# An antibody interface on a charged helix-and-loop surface

A surface rich in charged side chains is already well served by water, so a binder must replace the hydration it strips away with well-placed partners. This was the problem posed by an antibiotic biosynthesis monooxygenase from Alphaproteobacteria, where the site combined acidic and basic residues on helices with a neighboring loop. The binder was an antibody Fv, numbered here sequentially along each chain. All structures and changes in binding were computed from predicted interfaces, and none was measured.

Target sequence: MTAHIIETVTFRLEDGVSKQRFLETVAASTEFIKNRPGFIARRLSCGEDGTWVEHIEWATLEAAQSAAAALPKTESVRPFLDCINGPSAVLRHSVLAVSA

Starting design: VH: EVQLQQSGPELVKPGASVKMSCKASGYSLTDSVMHWVKQKPGQGLEWIGYINPENGKTKYNEKFKGKATLTSDKSSSTAYMELSSLTSEDSAVYYCARDHLFDYWGQGTLVTVSA VL: DIVMTQSPATLSVTPGDRVSLSCRASQSNIHSNHWYRQKSHESPRLLIKYTTQLQSGIPSRFSGSGSGSDFTLSINSVEPEDVGVYYCQNRRGGSFTFGSGTKLEIK

Backbone model:
Amino acid sequence: MTAHIIETVTFRLEDGVSKQRFLETVAASTEFIKNRPGFIARRLSCGEDGTWVEHIEWATLEAAQSAAAALPKTESVRPFLDCINGPSAVLRHSVLAVSA
Amino acid sequence: EVQLQQSGPELVKPGASVKMSCKASGYSLTDSVMHWVKQKPGQGLEWIGYINPENGKTKYNEKFKGKATLTSDKSSSTAYMELSSLTSEDSAVYYCARDHLFDYWGQGTLVTVSA
Amino acid sequence: DIVMTQSPATLSVTPGDRVSLSCRASQSNIHSNHWYRQKSHESPRLLIKYTTQLQSGIPSRFSGSGSGSDFTLSINSVEPEDVGVYYCQNRRGGSFTFGSGTKLEIK
């Protein structure tokens, strides 16, 4: 019996990168993520302080970890990754306890 | 459709200041940062700094701190750069360019510092 | 600060030649590199973004590659209109750096 996994990533954009330019890069990352085995849902949001939150639901931890390993090797998402301040990114995995 | 129209050439004396403009059209000025770039005659491109018109935040190349001041005016869709305490080393063409990609450039403003 | 060294400084070629322009960063772990061409008496123009992607309106004879600290702009078959100075650009820590430039001439 396998519980779904929630992946959260909080991050900031690199200095000089606008919200609108970043959003233009997201389409390729969506195509990458939705085609990964075990993908269920993605939500990407931005707070007033400029902190972004990735929220991705996966069928298993293995699926989430495999996608995370493949992401930096995927040429089509290079613009998306280029816009993100890597040191600011905090990734966490948790077991889905309640979905409403 | 995006255009960056810069102010005309400036002939100035050493020790003076000059303020030049970069008027944006075809997009909202606050949708991206505005960079400024120096190019001396026959030489390469040197990044001066940027301003984020949405919130006024600036970032400068250390070489230009104290020399260049970047501002913007949302209502006129215009970014500005002021150069102070001019010397002959400041004679150059100055470009504005949009976004972290520098995807659109103004036509340049020639500044000539002459005694 | 990043220093971007381009080589060669000048490249003289015949139309139809395949050429490669090198851009080397003084530090590694550069995510992306961007390329610009400046024709005489004109503003620079973006050619390649994010290391490998053609900007809209740029001919397919242009291509980019590289990673780490080494980046290359290639022109499959040089045309007379390609004369100009080519600059690479990278950023780190919110600072932006242009390379030293490569002048492309037609022999």
């Amino acid at each position: 019996m396998t519980a779904h996994i929630i992946e959260t990533v909080t991050f900031r954009l690199e200095d000089g990168v606008s919200k609108q330019r970043f959003l233009e890069t997201v389409a390729a990352s969506t195509e990458f993520i939705k085609n990964r085995p075990g993908f269920i849902a993605r939500r990407l949001s931005c707070g007033e302080d400029g902190t972004w939150v990735e929220h991705i639901e996966w069928a298993t931890l293995e699926a989430a970890q495999s996608a995370a390993a493949a992401l930096p090797k995927t040429e089509s998402v290079r613009p998306f990754l280029d816009c993100i301040n890597g040191p600011s990114a905090v990734l966490r995995h948790s077991v889905l306890a309640v979905s409403a | 459709e995006v255009q960056l129209q810069q102010s005309g050439p400036e002939l100035v004396k050493p020790g003076a200041s000059v303020k030049m403009s970069c008027k944006a059209s075809g997009y909202s000025l606050t949708d991206s940062v505005m960079h400024w770039v120096k190019q001396k005659p026959g030489q390469g491109l040197e990044w001066i700094g940027y301003i984020n018109p949405e919130n006024g935040k600036t970032k400068y190349n250390e070489k230009f701190k104290g020399k260049a001041t970047l501002t913007s005016d949302k209502s006129s869709s215009t970014a500005y750069m002021e150069l102070s305490s001019l010397t002959s080393e400041d004679s150059a063409v100055y470009y504005c360019a949009r976004d972290h990609l520098f995807d659109y450039w103004g036509q340049g403003t020639l500044v000539t510092v002459s005694a | 600060d990043i220093v971007m060294t381009q080589s060669p400084a000048t490249l003289s070629v015949t139309p139809g030649d395949r050429v490669s322009l090198s851009c080397r960063a003084s530090q590694s772990n550069i995510h992306s590199n961007h390329w610009y061409r400046q024709k005489s008496h004109e503003s620079p123009r973006l050619l390649i973004k994010y290391t490998t992607q053609l900007q809209s309106g740029i001919p397919s004879r242009f291509s980019g590659s590289g990673s780490g600290s080494d980046f290359t702009l290639s022109i499959n078959s040089v045309e007379p209109e390609d004369v100009g100075v080519y600059y690479c650009q990278n950023r780190r820590g919110g600072s932006f750096t242009f390379g030293s430039g490569t002048k492309l001439e037609i022999k």

Each variant was built on the incumbent, the best design up to that point, and compared with it.

## The heavy chain at target Arg21 and the adjoining loop

The first variant was heavy-chain D99Y + L101W. Both original residues lay against target Arg21, with Asp99 forming a salt bridge. Computed binding went down sharply, and the complex could not be modelled reliably. Losing the acid, adding bulk or both may have been responsible.

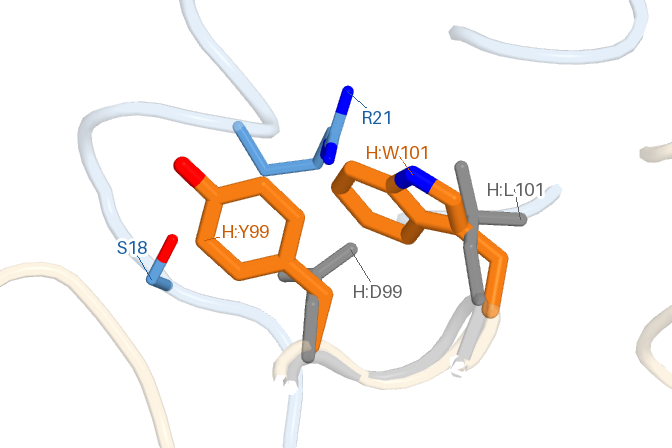
Heavy-chain D99Y + L101W is overlaid on the earlier pose near target Ser18 and Arg21, with old side chains gray, new ones orange and target residues blue. In every panel, a dashed line is a polar contact in that particular model; the text goes by what most predictions agree on, which may be fewer bonds.

Heavy-chain D31N + light-chain G94R changed an aspartate that touched target Gln20 and hydrogen-bonded through its backbone to Ser18, and a glycine that grazed target Asp15. The pair underperformed in silico. Asn31 added a hydrogen bond to Gln20 and Arg94 a salt bridge to Asp15, while heavy-chain Tyr50 lost its bond to the target Gly16 backbone. Exposed polar contacts may barely repay their desolvation.

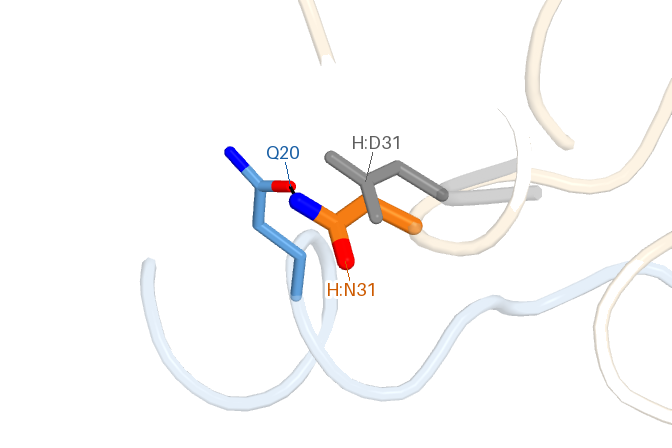
Heavy-chain D31N is shown beside target Gln20.

Heavy-chain Y50Q + L101R replaced the ring lying over target Asp15 and Gly16 and the leucine beside Arg21. The calculation strongly disfavored this variant, and its placement was uncertain. A positive charge so near Arg21 was a plausible cause.

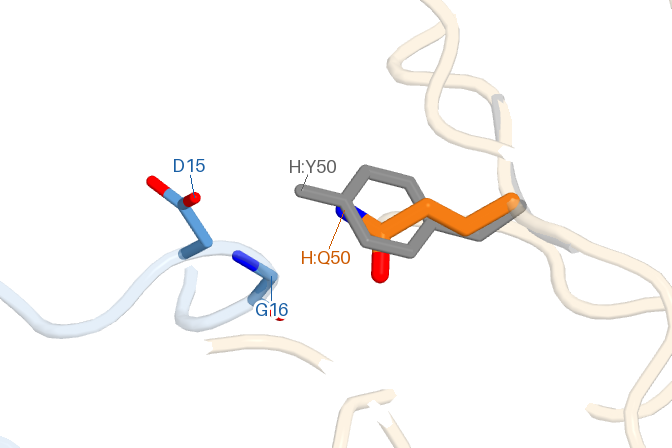
Heavy-chain Y50Q is overlaid on the earlier pose at target Asp15 and Gly16.

## The first and second CDR loops

In light-chain I30R + T52S, the isoleucine had no consistent partner and the threonine hydrogen-bonded to target Glu75. The variant was superior by the score and became the incumbent. Ser52 kept the bond, while Arg30 only brushed target Asp82 and Pro87. Light-chain His31 switched from target Arg78 to Glu14, and heavy-chain His100 and Leu101 lost contact with Arg21. Arginine may have suited the acidic surroundings, though neither substitution was tested alone.

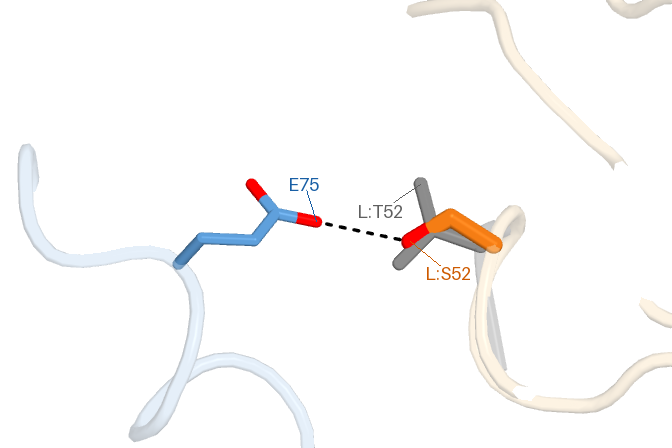
Light-chain T52S is shown with target Glu75.

Next came heavy-chain V33Y + light-chain Q53M, at residues touching target Gly16 and Pro79, respectively. Computed binding went up, and both substitutions were carried forward. Tyr33 extended across target Gly16, Val17 and Ser18, and Met53 stayed against Pro79, although heavy-chain Tyr50 lost its Gly16 bond in this model. A ring can cover backbone left exposed by glycine, and methionine suits proline's nonpolar face, so either could have helped.

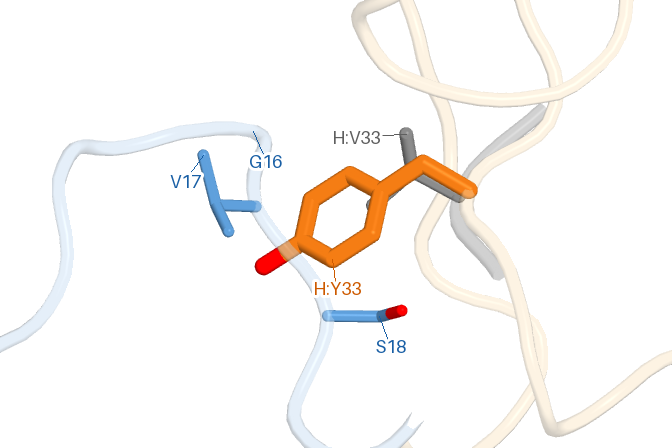
Heavy-chain V33Y is shown along target Gly16, Val17 and Ser18.

Heavy-chain D99N + light-chain S32N altered the salt bridge to target Arg21 and a serine hydrogen-bonded to target Asp82. This was computed to be highly unfavorable, with no dependable binding geometry. Asparagine keeps aspartate's shape without its charge and is larger than serine, so either contact could have suffered.

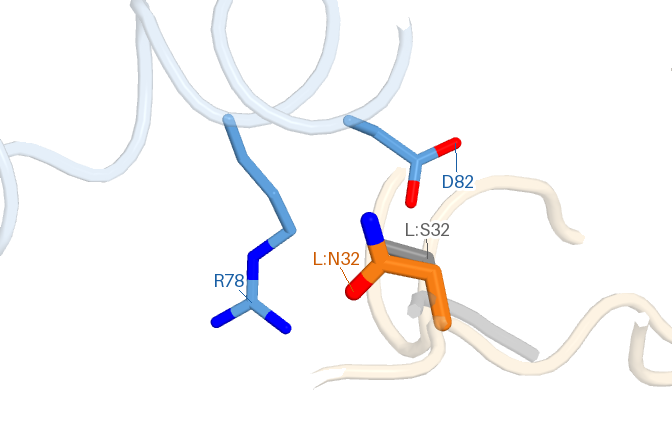
Light-chain S32N is overlaid on the earlier pose near target Arg78 and Asp82.

## Around target Val17, Arg21 and Asp82

Heavy-chain S32Y + H100Y exchanged residues touching target Arg21 and Val17, respectively. The variant outperformed the incumbent in silico and replaced it. Tyr32 lay along target Gln20, Arg21 and Glu24, hydrogen-bonding to the last, while Tyr100 contacted Val17, Arg21 and Cys83. The added coverage probably outweighed the loss of light-chain Arg91's salt bridge to target Asp82.

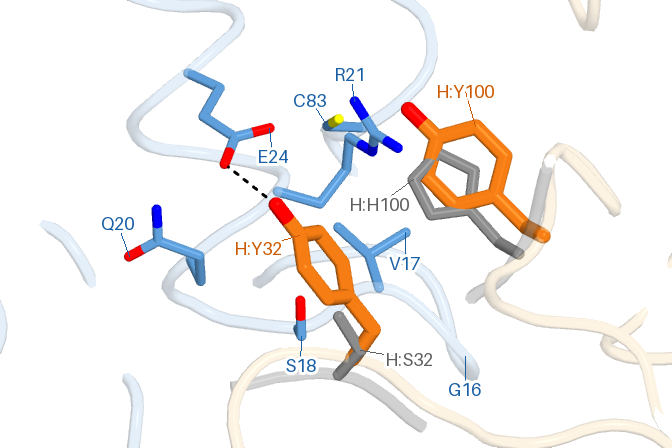
Heavy-chain S32Y + H100Y is shown among target Val17, Gln20, Arg21, Glu24 and Cys83.

Heavy-chain Y33R + D103N removed the ring along target Gly16 to Ser18 and a salt bridge to Arg21. The calculation disfavored it. Arg33 still touched Gly16 and bonded to the Val17 backbone, but covered less of the loop, and Asn103 made only a glancing contact with Arg21. Either loss could explain the result.

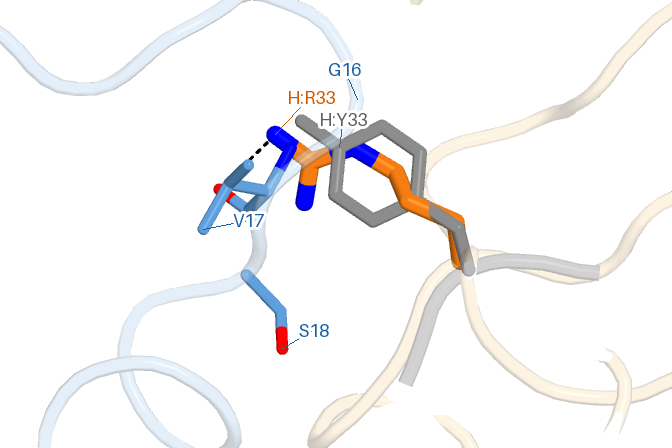
Heavy-chain Y33R is shown beside target Gly16, Val17 and Ser18.

Heavy-chain D99P + light-chain H31D changed a partner of target Arg21 and the histidine hydrogen-bonded to target Glu14. It was far inferior by the score. Pro99 scarcely reached Arg21, and light-chain Asp31 found no lasting partner. Besides losing a salt bridge, the variant put an acid near acidic target residues, which probably repelled it.

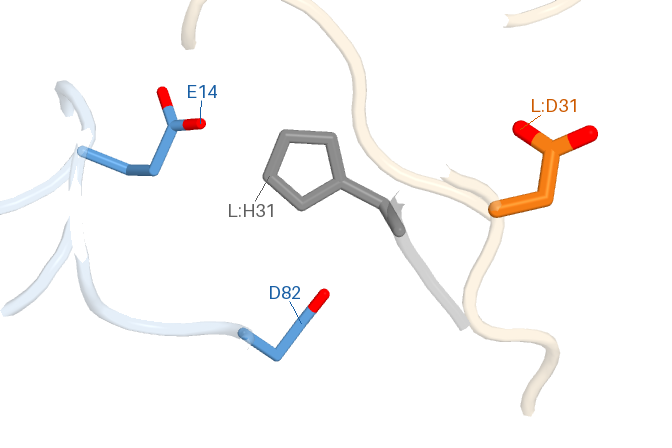
Light-chain H31D is shown with target Glu14 and Asp82.

In heavy-chain Y100P + light-chain R91D, the tyrosine had contacted target Val17, Arg21 and Cys83, and the arginine had bonded to the Asp82 backbone. Computed binding fell steeply. The binder shifted, with Pro100 meeting target Arg21 and Glu24, and new salt bridges joining light-chain Asp91 to Arg21 and light-chain Arg92 to Glu14. These apparently could not compensate for lost contacts, including several made by heavy-chain residues 31 to 33.

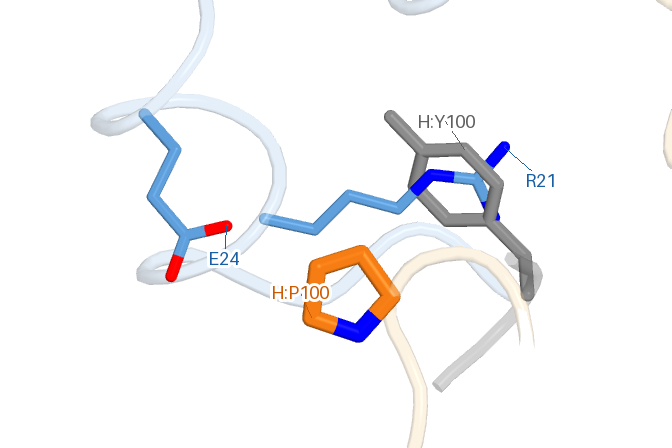
Heavy-chain Y100P is shown near target Arg21 and Glu24, with the old binder overlaid on the new pose.

Heavy-chain Y32W + light-chain S32K replaced residues hydrogen-bonded to target Glu24 and Asp82, respectively. The variant underperformed by a wide margin in silico. Trp32 kept the tyrosine's neighbors and reached target Ser18, but lost the Glu24 bond. Lys32 hardly met Asp82 despite its complementary charge, suggesting that a short, well-positioned hydrogen-bond donor mattered more there.

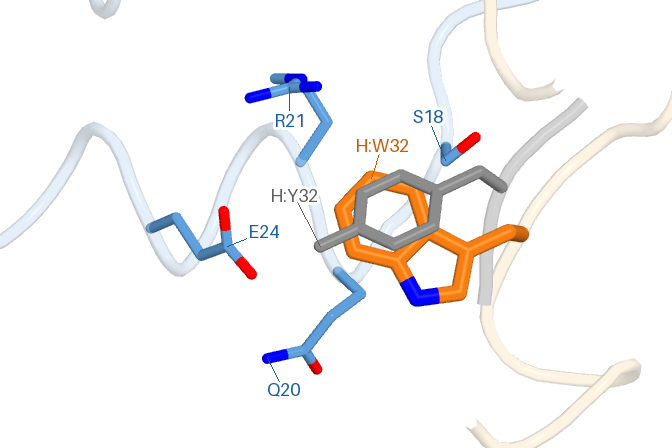
Heavy-chain Y32W is shown against target Ser18, Gln20, Arg21 and Glu24.

Heavy-chain Y50N + D99E changed the tyrosine on target Gly16, where its backbone bond was again modelled, and the aspartate paired with Arg21. Computed binding was essentially unchanged, so the incumbent stayed. Asn50 only skimmed Gly16. Glu99 remained against Arg21 without the salt bridge and hydrogen-bonded to target Ser18, while heavy-chain Lys57 paired with target Asp15. Gains and losses may have cancelled.

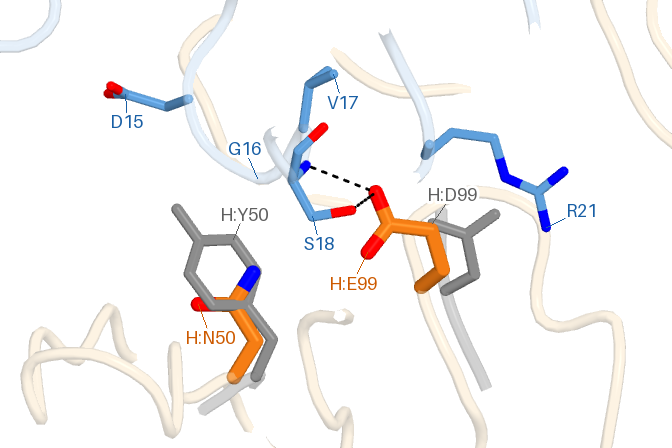
Heavy-chain Y50N + D99E is shown near target Gly16, Ser18 and Arg21.

## Where the two chains meet the loop and helices

Heavy-chain Y33F + light-chain Y50R altered the tyrosine along target Gly16 to Ser18 and another that rested on Pro79 and bonded through its backbone to Arg78. The calculation heavily disfavored the pair. Phe33 preserved the loop contacts, but Arg50 brought positive charge close to target Arg21, and light-chain Ser32 lost its bonds to Asp82. This made the arginine the likelier cause.

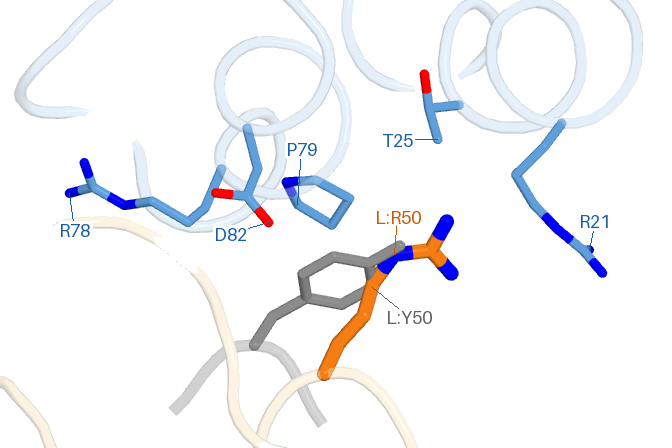
Light-chain Y50R is shown among target Arg21, Arg78, Pro79 and Asp82.

Heavy-chain Y33R + Y100T removed rings that together covered target Gly16 to Ser18, Arg21 and Cys83. This was computed to be very unfavorable. Arg33 touched only Gly16 and Thr100 only Val17. The reduced coverage probably cost more than a restored salt bridge between light-chain Arg91 and target Asp82 returned.

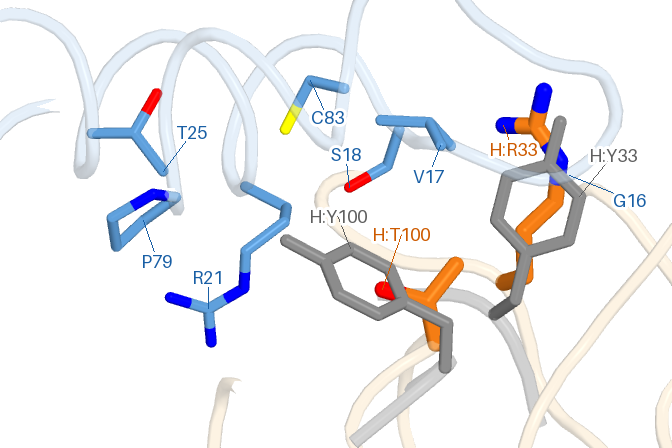
Heavy-chain Y33R + Y100T is shown near target Gly16, Val17, Ser18, Arg21 and Cys83.

Heavy-chain Y100P + light-chain R30K replaced the ring at target Val17, Arg21 and Cys83, and an arginine that by then formed a salt bridge with target Glu14. The variant was greatly inferior by the score. Pro100 reached only target Gly16, and Lys30 grazed Asp82 without pairing with Glu14. Keeping the positive charge did not preserve that bridge, and proline may also have distorted CDR-H3.

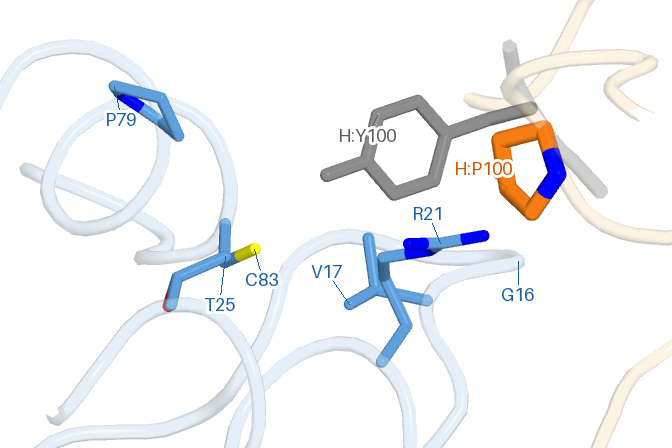
Heavy-chain Y100P is shown with target Gly16, Val17, Arg21 and Cys83.

Heavy-chain R98S + light-chain R30Y exchanged one arginine near the like-charged target Arg21 and another paired with Glu14. Computed binding went down. Ser98 had no regular target contact, and Tyr30 lightly touched target Asp82 and Pro87. Any relief from repulsion seemed insufficient to offset the lost salt bridge, although Arg98 may also have supported its own loop.

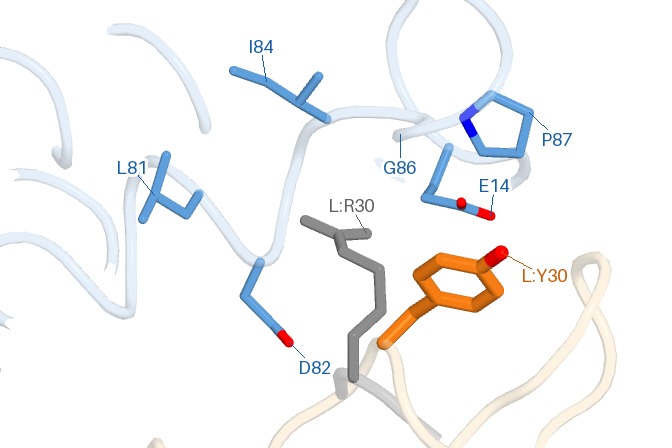
Light-chain R30Y is shown near target Glu14, Asp82 and Pro87.

## The whole interface

The best design carried heavy-chain S32Y + V33Y + H100Y and light-chain I30R + T52S + Q53M. It far outperformed the starting design in silico, with a confidently predicted interface.

Final design: VH: EVQLQQSGPELVKPGASVKMSCKASGYSLTDYYMHWVKQKPGQGLEWIGYINPENGKTKYNEKFKGKATLTSDKSSSTAYMELSSLTSEDSAVYYCARDYLFDYWGQGTLVTVSA VL: DIVMTQSPATLSVTPGDRVSLSCRASQSNRHSNHWYRQKSHESPRLLIKYTSMLQSGIPSRFSGSGSGSDFTLSINSVEPEDVGVYYCQNRRGGSFTFGSGTKLEIK

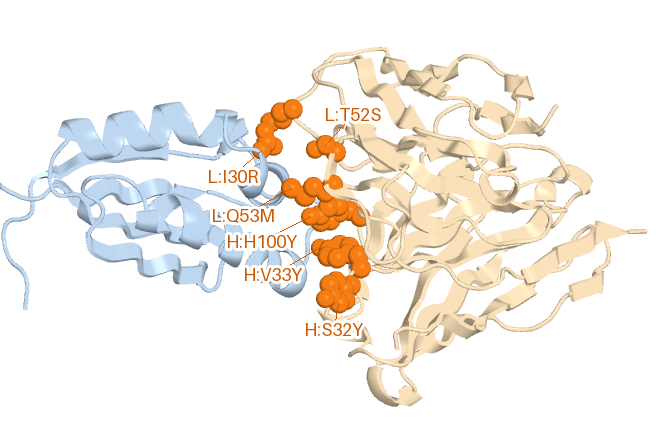
The final complex is shown with the target pale blue, the binder pale orange and the side chains differing from the start as orange spheres.

Because substitutions came in pairs, individual preferences remained inferences. The predictions favored aromatic side chains at heavy-chain 32, 33 and 100, specifically tyrosines covering target Gly16 to Ser18 and flanking Arg21. They also favored acids near Arg21, with aspartate at heavy-chain 103 and aspartate, or possibly glutamate, at 99.

On the light chain, they favored Arg30 and His31 facing target Glu14, Ser32 and Arg91 bonding to Asp82, a small hydroxyl side chain at 52 for Glu75, and Tyr50 and Met53 against Pro79. They argued against adding positive charge near Arg21, placing an acid beside Glu14, lengthening light-chain Ser32, or giving up aromatic coverage in exchange for new polar contacts.